Scientist: The binder covers a largely hydrophobic surface on an HTH domain protein from Streptococcus, formed mainly by two helices and a neighbouring loop.

The target sequence is: MTQGRLLGIIYYLLGNGHATAPALAEKFEVSIRTIYRDVDRLSSVGIPIYCNPGKGGGIFTGFICTG

The starting minibinder, 81 residues long, is: SSAEAARAAFYLIILRTAYRLVVADLTGTEPEEEEADVPAETPPGRKIRRGRRVVDRAIREGSAKSALDALKQIIDIFNVD

The predicted pose of the binder on its target:
Amino acid sequence: MTQGRLLGIIYYLLGNGHATAPALAEKFEVSIRTIYRDVDRLSSVGIPIYCNPGKGGGIFTGFICTG
Amino acid sequence: SSAEAARAAFYLIILRTAYRLVVADLTGTEPEEEEADVPAETPPGRKIRRGRRVVDRAIREGSAKSALDALKQIIDIFNVD
């Protein structure tokens, strides 16, 4: 199921252009910490996924850092 | 246009990388390494072959939409069983 979550995160971001870590955690029923690990894993394998400085402690706000 | 082509190429790279990630986890390998050949007749081997055909078709079509559609199909192939 971990692979399904990683693919789901990618699919959501490509469709919506951004997401917050809390929103993804709720959607996939995991902790926010798990979402941060997922993002790190995706980035490490070459997916250009970025965290903008976020409100409320979230570091995940989209898959491409805009300006 | 060239901007549309760049977007399509970007989405296709993401699709291919996502597919490698799933195959690596299913086969117990790292996504950066050569994946071990899995016998095509096994349940994981059949999923890998179906997924590969989906990815190859999306690359041939070459659009961002086909890459998104392919990603959904990969999710369905690997996530439902």

How do they meet?

Colleague: The binder's first helix runs from F10, against target P48 and F63, through L21, against target L6, R41 and V45, to D25, against target Q3. Its third helix covers target L7, I10, Y11 and L14. Every structure and effect here comes from computational prediction rather than measurement.

Scientist: The first trial is Y11I, in the binder's first helix, where the tyrosine rests on target L14. Is predicted binding impaired?

Colleague: No, it's preserved. Isoleucine makes no steady target contact, which suggests that the tyrosine's contact contributes little. The starting design remains the baseline, meaning the best so far.

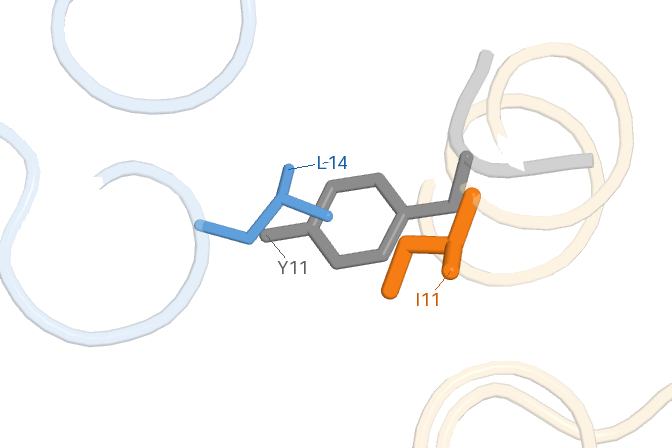
Y11I is shown near target L14, with the old side chain gray, the new one orange and target residues blue. These views use one predicted model apiece and draw its polar contacts as dashes; only those that persist from model to model count as bonds in the text.

Scientist: Binder I13, on the same helix, has no consistent target contact. Does I13Y bring about stronger binding than the baseline's?

Colleague: Yes, stronger binding is predicted, and the mutation is kept. The tyrosine lies against target G46 and hydrogen-bonds to its backbone. Glycine leaves its backbone accessible, so a long side chain with a hydroxyl tip probably suits this loop.

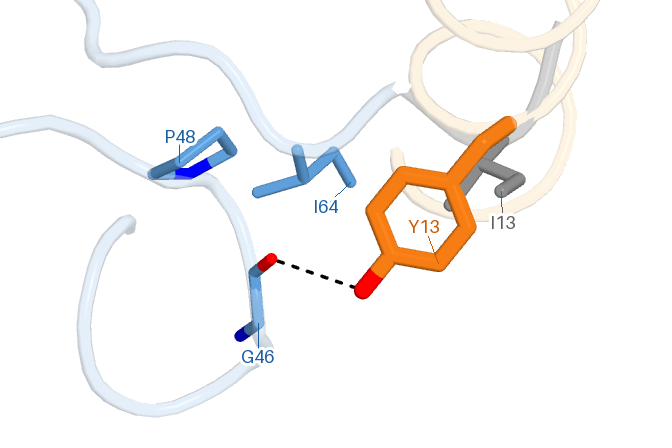
I13Y is shown with target G46, P48 and I64.

Scientist: In the third helix, binder K72 leans on target Y11. With K72F, would you expect a stronger or weaker binder?

Colleague: Neither; the prediction is comparable, so lysine stays. Phenylalanine meets the same tyrosine, and its ring apparently offers no more than lysine's hydrocarbon stem does.

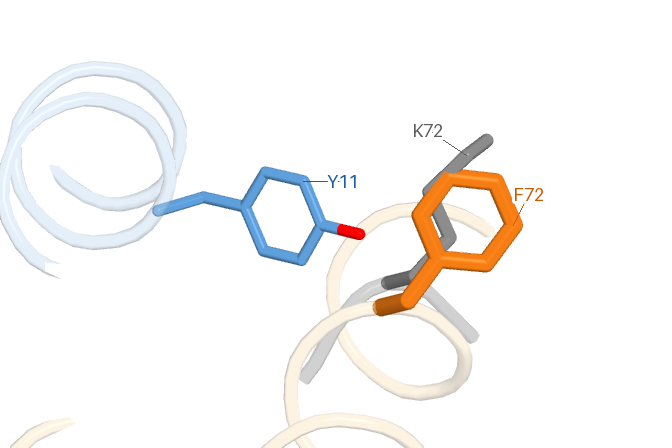
K72F is shown beside target Y11.

Scientist: Nearby, binder I74 only grazes target L7. Is predicted binding impaired by I74L?

Colleague: Not at all; it's greatly enhanced, and L74 joins the baseline. Leucine settles against target L7. Binder F78 also gains contact with L7, binder I75 reaches target G8, and binder D25 hydrogen-bonds to target Q3. Moving the side chain's branch away from the backbone may let this whole region fit more closely.

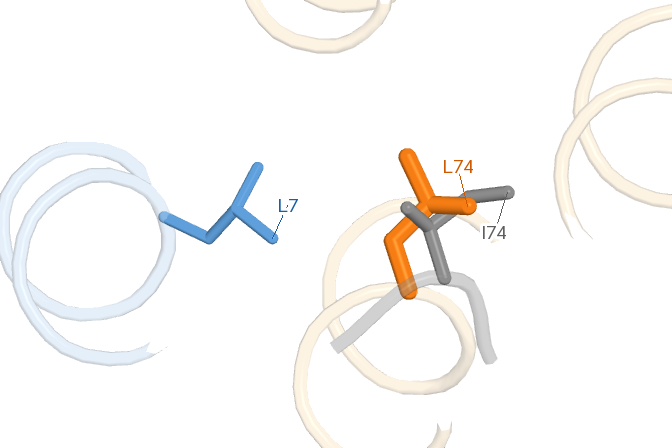
I74L is shown beside target L7.

Scientist: Binder F10, in the first helix, touches target P48 and F63. Does F10W strengthen binding?

Colleague: No, predicted binding weakens, so phenylalanine stays. Tryptophan keeps both partners, but binder I14 trades target I47 for L14, and binder D25 loses its packing against target Q3. The larger ring may nudge the helix out of position.

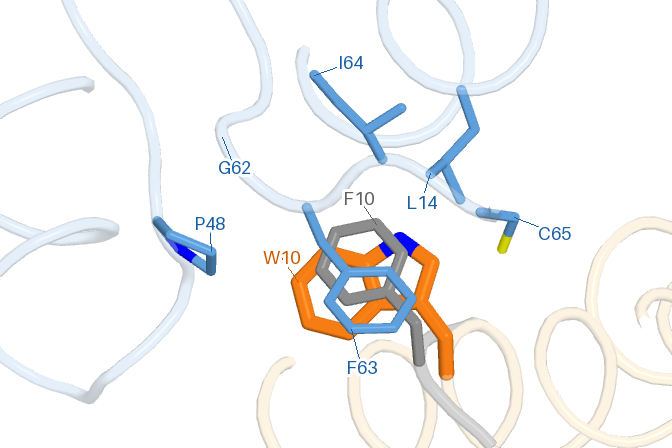
F10W is shown among target residues including L14, P48 and F63.

Scientist: Binder F78, in the third helix, sits against target Q3 and L7. Would F78I make a stronger or weaker binder?

Colleague: Weaker, by prediction, and it isn't kept. Isoleucine retains only target L7. Binder V22 loses contact with target Q3, binder D25 loses its hydrogen bond there, and binder L74 leaves L7. The ring seems to support its neighbours' contacts as well as its own.

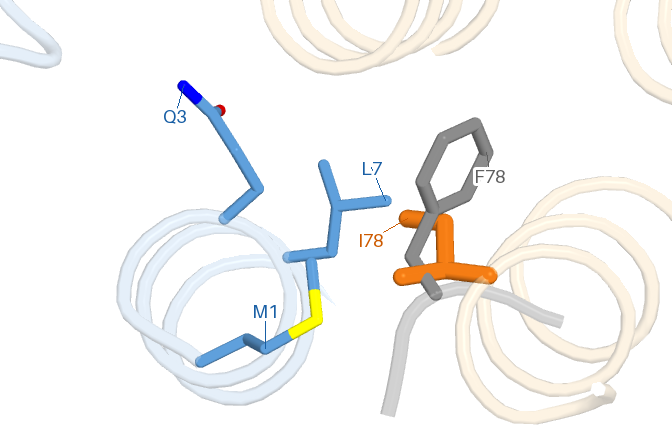
F78I is shown with target M1, Q3 and L7.

Scientist: Binder R7, early in the first helix, has no regular partner on the target. Is binding impaired by R7W?

Colleague: No, it's predicted to be preserved, and the baseline stands. Tryptophan finds no steady partner either, so its hydrophobic surface presumably goes unused.

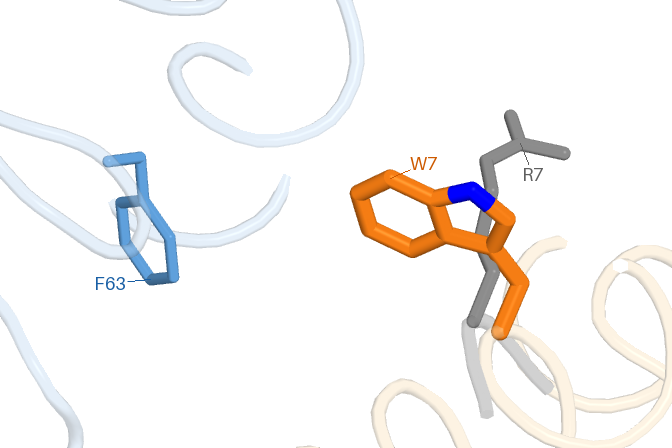
R7W is shown with target F63.

Scientist: On that helix, binder D25 touches target Q3 and R41, with a hydrogen bond to the glutamine and a salt bridge to the arginine. Does D25N bring stronger binding?

Colleague: No, predicted binding weakens sharply, so aspartate stays. The variant can't be placed confidently on the target, leaving its contacts unknown. Asparagine is similar in size but neutral, which suggests that the negative charge facing R41 matters.

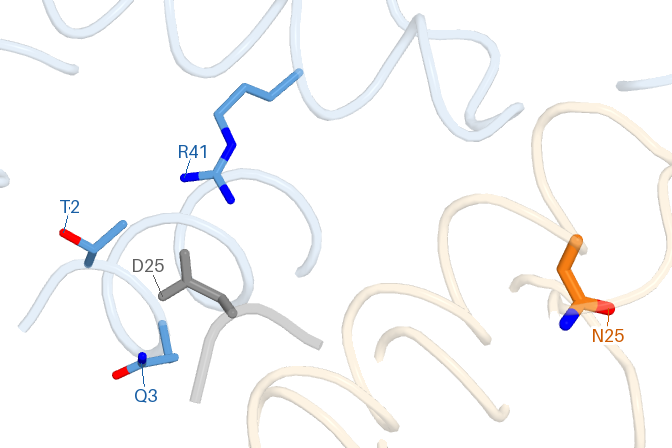
D25N is laid onto the earlier design's pose, with target T2, Q3 and R41.

Scientist: Binder V80 lies in the tail, without steady target contact. Would you call the V80A variant stronger or weaker?

Colleague: Stronger, in the prediction, so it becomes the baseline. Alanine has no steady target contact either, and the contacts don't explain the gain.

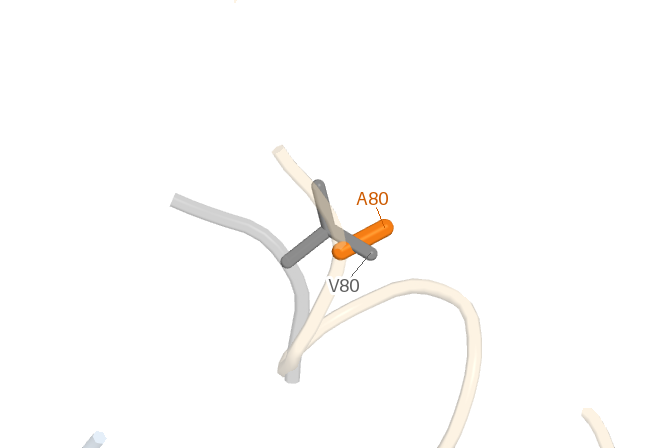
V80A is shown with no target residue close enough to draw.

Scientist: In this baseline, binder F10 touches just target P48. Is predicted binding impaired by F10N?

Colleague: No, it holds about level, and F10 remains. Asparagine touches target F63 instead, while binder I14 loses target I47. An aromatic ring appears dispensable here.

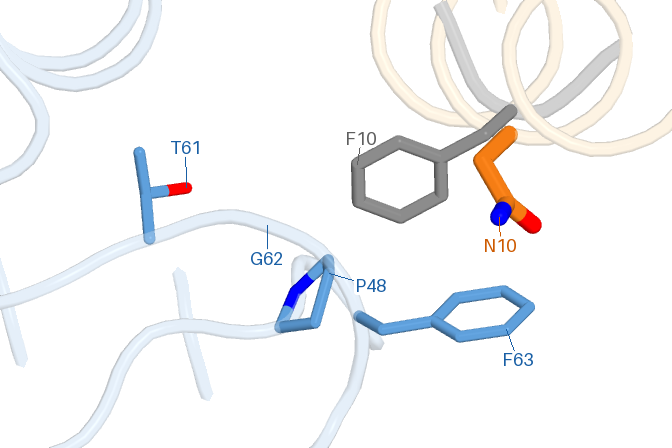
F10N is shown with target P48, T61, G62 and F63.

Scientist: Binder L21, in the first helix, nestles among target L6, L42 and V45. Does L21W bring stronger binding?

Colleague: No, modelled binding is far weaker, and leucine stays. Tryptophan keeps target L6 and V45 and reaches Q3 and R41, but loses L42. Binder T17, V22 and D25 lose packing against target V45, L6 and R41, respectively. The site is probably too tight for a double ring.

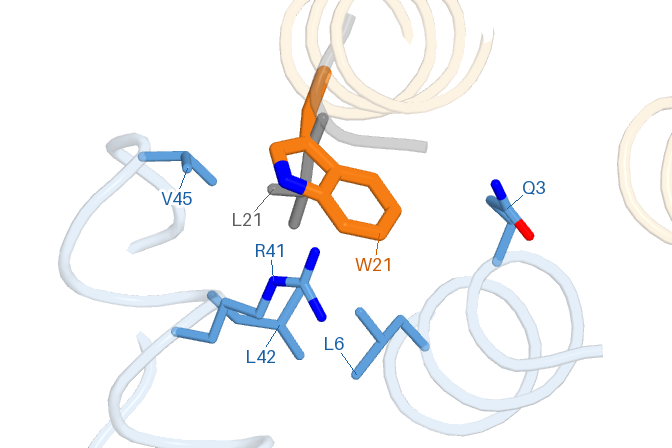
L21W is shown with target Q3, L6, R41, L42 and V45.

Scientist: Back at binder F78, against target Q3 and L7, would F78S give a stronger or weaker binder?

Colleague: Much weaker is the prediction, so the baseline holds. Serine only brushes target Q3 and G4, and the binder shifts position. Binder L21 loses target L42, and binder V22 loses target Q3 and L6. A small polar group likely can't fill the ring's space.

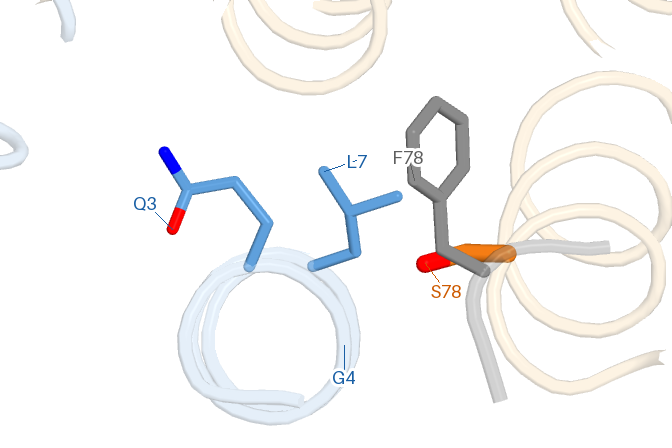
F78S is shown with target Q3, G4 and L7.

Scientist: Next door, binder N79 makes only glancing contact with target M1 and G4. Is predicted binding impaired by N79Y?

Colleague: Yes, severely, and asparagine stays. Tyrosine lies against target M1, Q3, G4 and L7, but binder L21, V22 and D25 lose packing against target L42, L6 and R41, respectively. The added bulk may make its contacts at the first helix's expense.

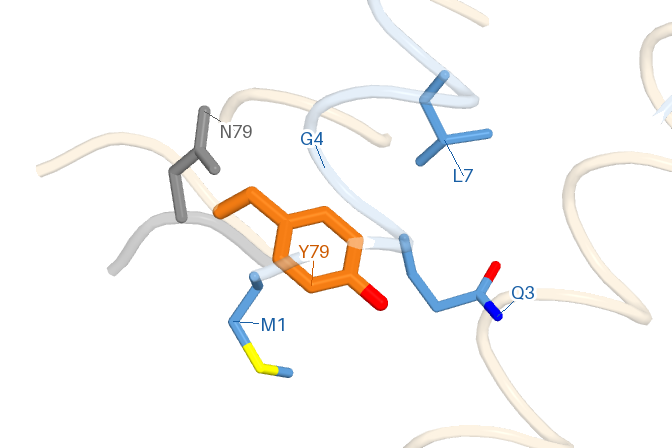
N79Y is shown with target M1, Q3, G4 and L7.

Scientist: Binder T42 sits in a loop with no lasting target contact. Does T42D strengthen binding?

Colleague: No, it's expected to weaken, so threonine remains. Aspartate has no steady partner either, yet binder L21, V22 and D25 lose packing against target L42, L6 and Q3, respectively. The contacts don't reveal how this distant mutation acts.

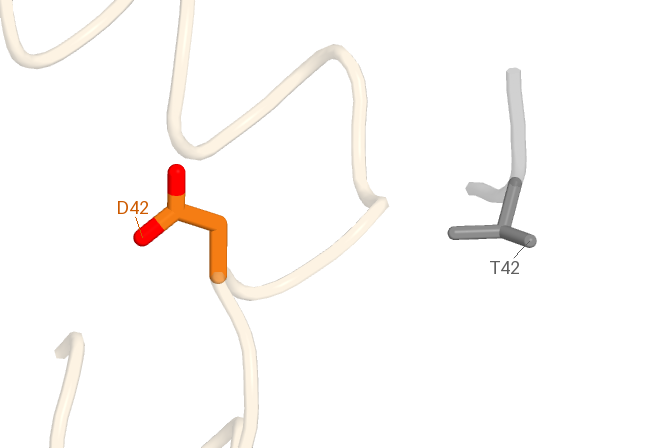
T42D is shown with the old binder laid onto the new pose and no target residue close enough to draw.

Scientist: And if F78L replaces the binder's ring against target Q3 and L7, is the result stronger or weaker?

Colleague: Far weaker, as modelled, so phenylalanine stays. Leucine touches both partners, but binder L21 loses target L42, and binder V22 loses target Q3 and L6. Alongside the isoleucine and serine trials, this suggests that the ring's size and flat shape matter beyond hydrophobicity alone.

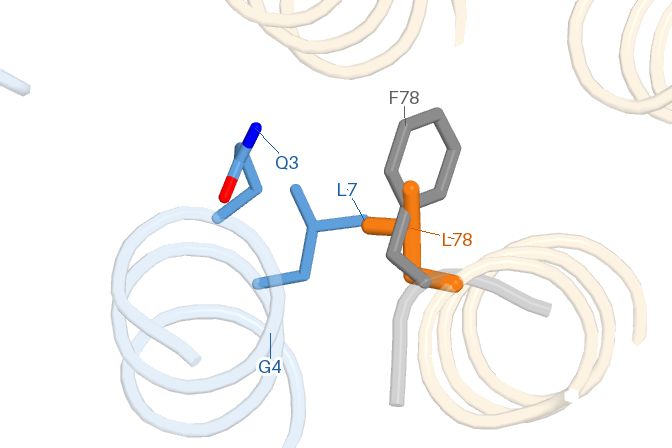
F78L is shown with target Q3, G4 and L7.

Scientist: Returning to binder F10, on target P48, is predicted binding impaired by F10M?

Colleague: No, it's preserved, and the baseline is unchanged. Methionine has no steady target contact, and binder I14 swaps target I47 for L14. Since asparagine is also tolerated, tryptophan's cost probably comes from its bulk.

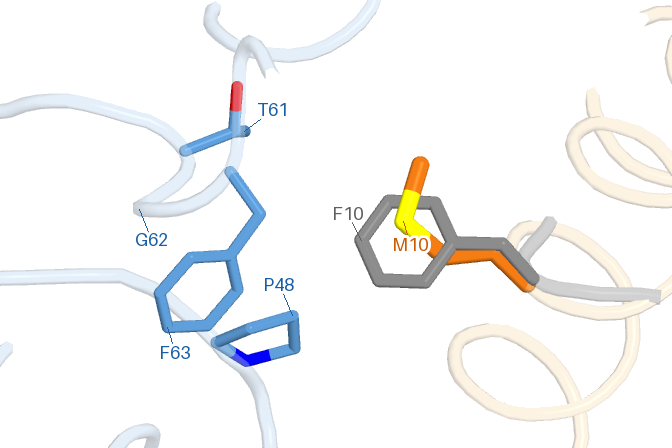
F10M is shown with target P48, T61, G62 and F63.

Scientist: Which design comes out best overall?

Colleague: The one carrying I13Y/I74L/V80A. It is predicted to bind far better than the start, with a confidently modelled interface.

Its sequence is: SSAEAARAAFYLYILRTAYRLVVADLTGTEPEEEEADVPAETPPGRKIRRGRRVVDRAIREGSAKSALDALKQLIDIFNAD

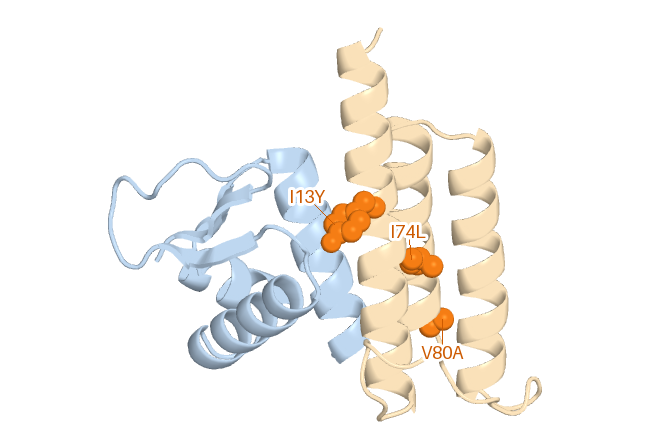
The whole complex shows the target in pale blue and the binder in pale orange, with the I13Y/I74L/V80A side chains as orange spheres.

Scientist: So what does this target want from a binder?

Colleague: The predictions favor a closely fitted hydrophobic centre with polar anchors on either side. On the binder's first helix, that means leucine at 21 against target L6, L42 and V45, flanked by the contacts of binder I14, T17 and V22. Tyrosine at 13 reaches the backbone of target G46, and negatively charged aspartate at 25 pairs with target Q3 and R41. On the third helix, they favor leucine at 74 and phenylalanine at 78, gathered with binder I75 around target L7.

Binder positions 7, 11 and 72 tolerate the replacements tried, and alanine is preferred to valine at 80 for unclear reasons. The predictions argue against tryptophan at 10 or 21, tyrosine at 79, aspartate at 42, and removing either the charge at 25 or the ring at 78. A side chain that touches more of the target can still lower predicted binding when its neighbours lose their fit.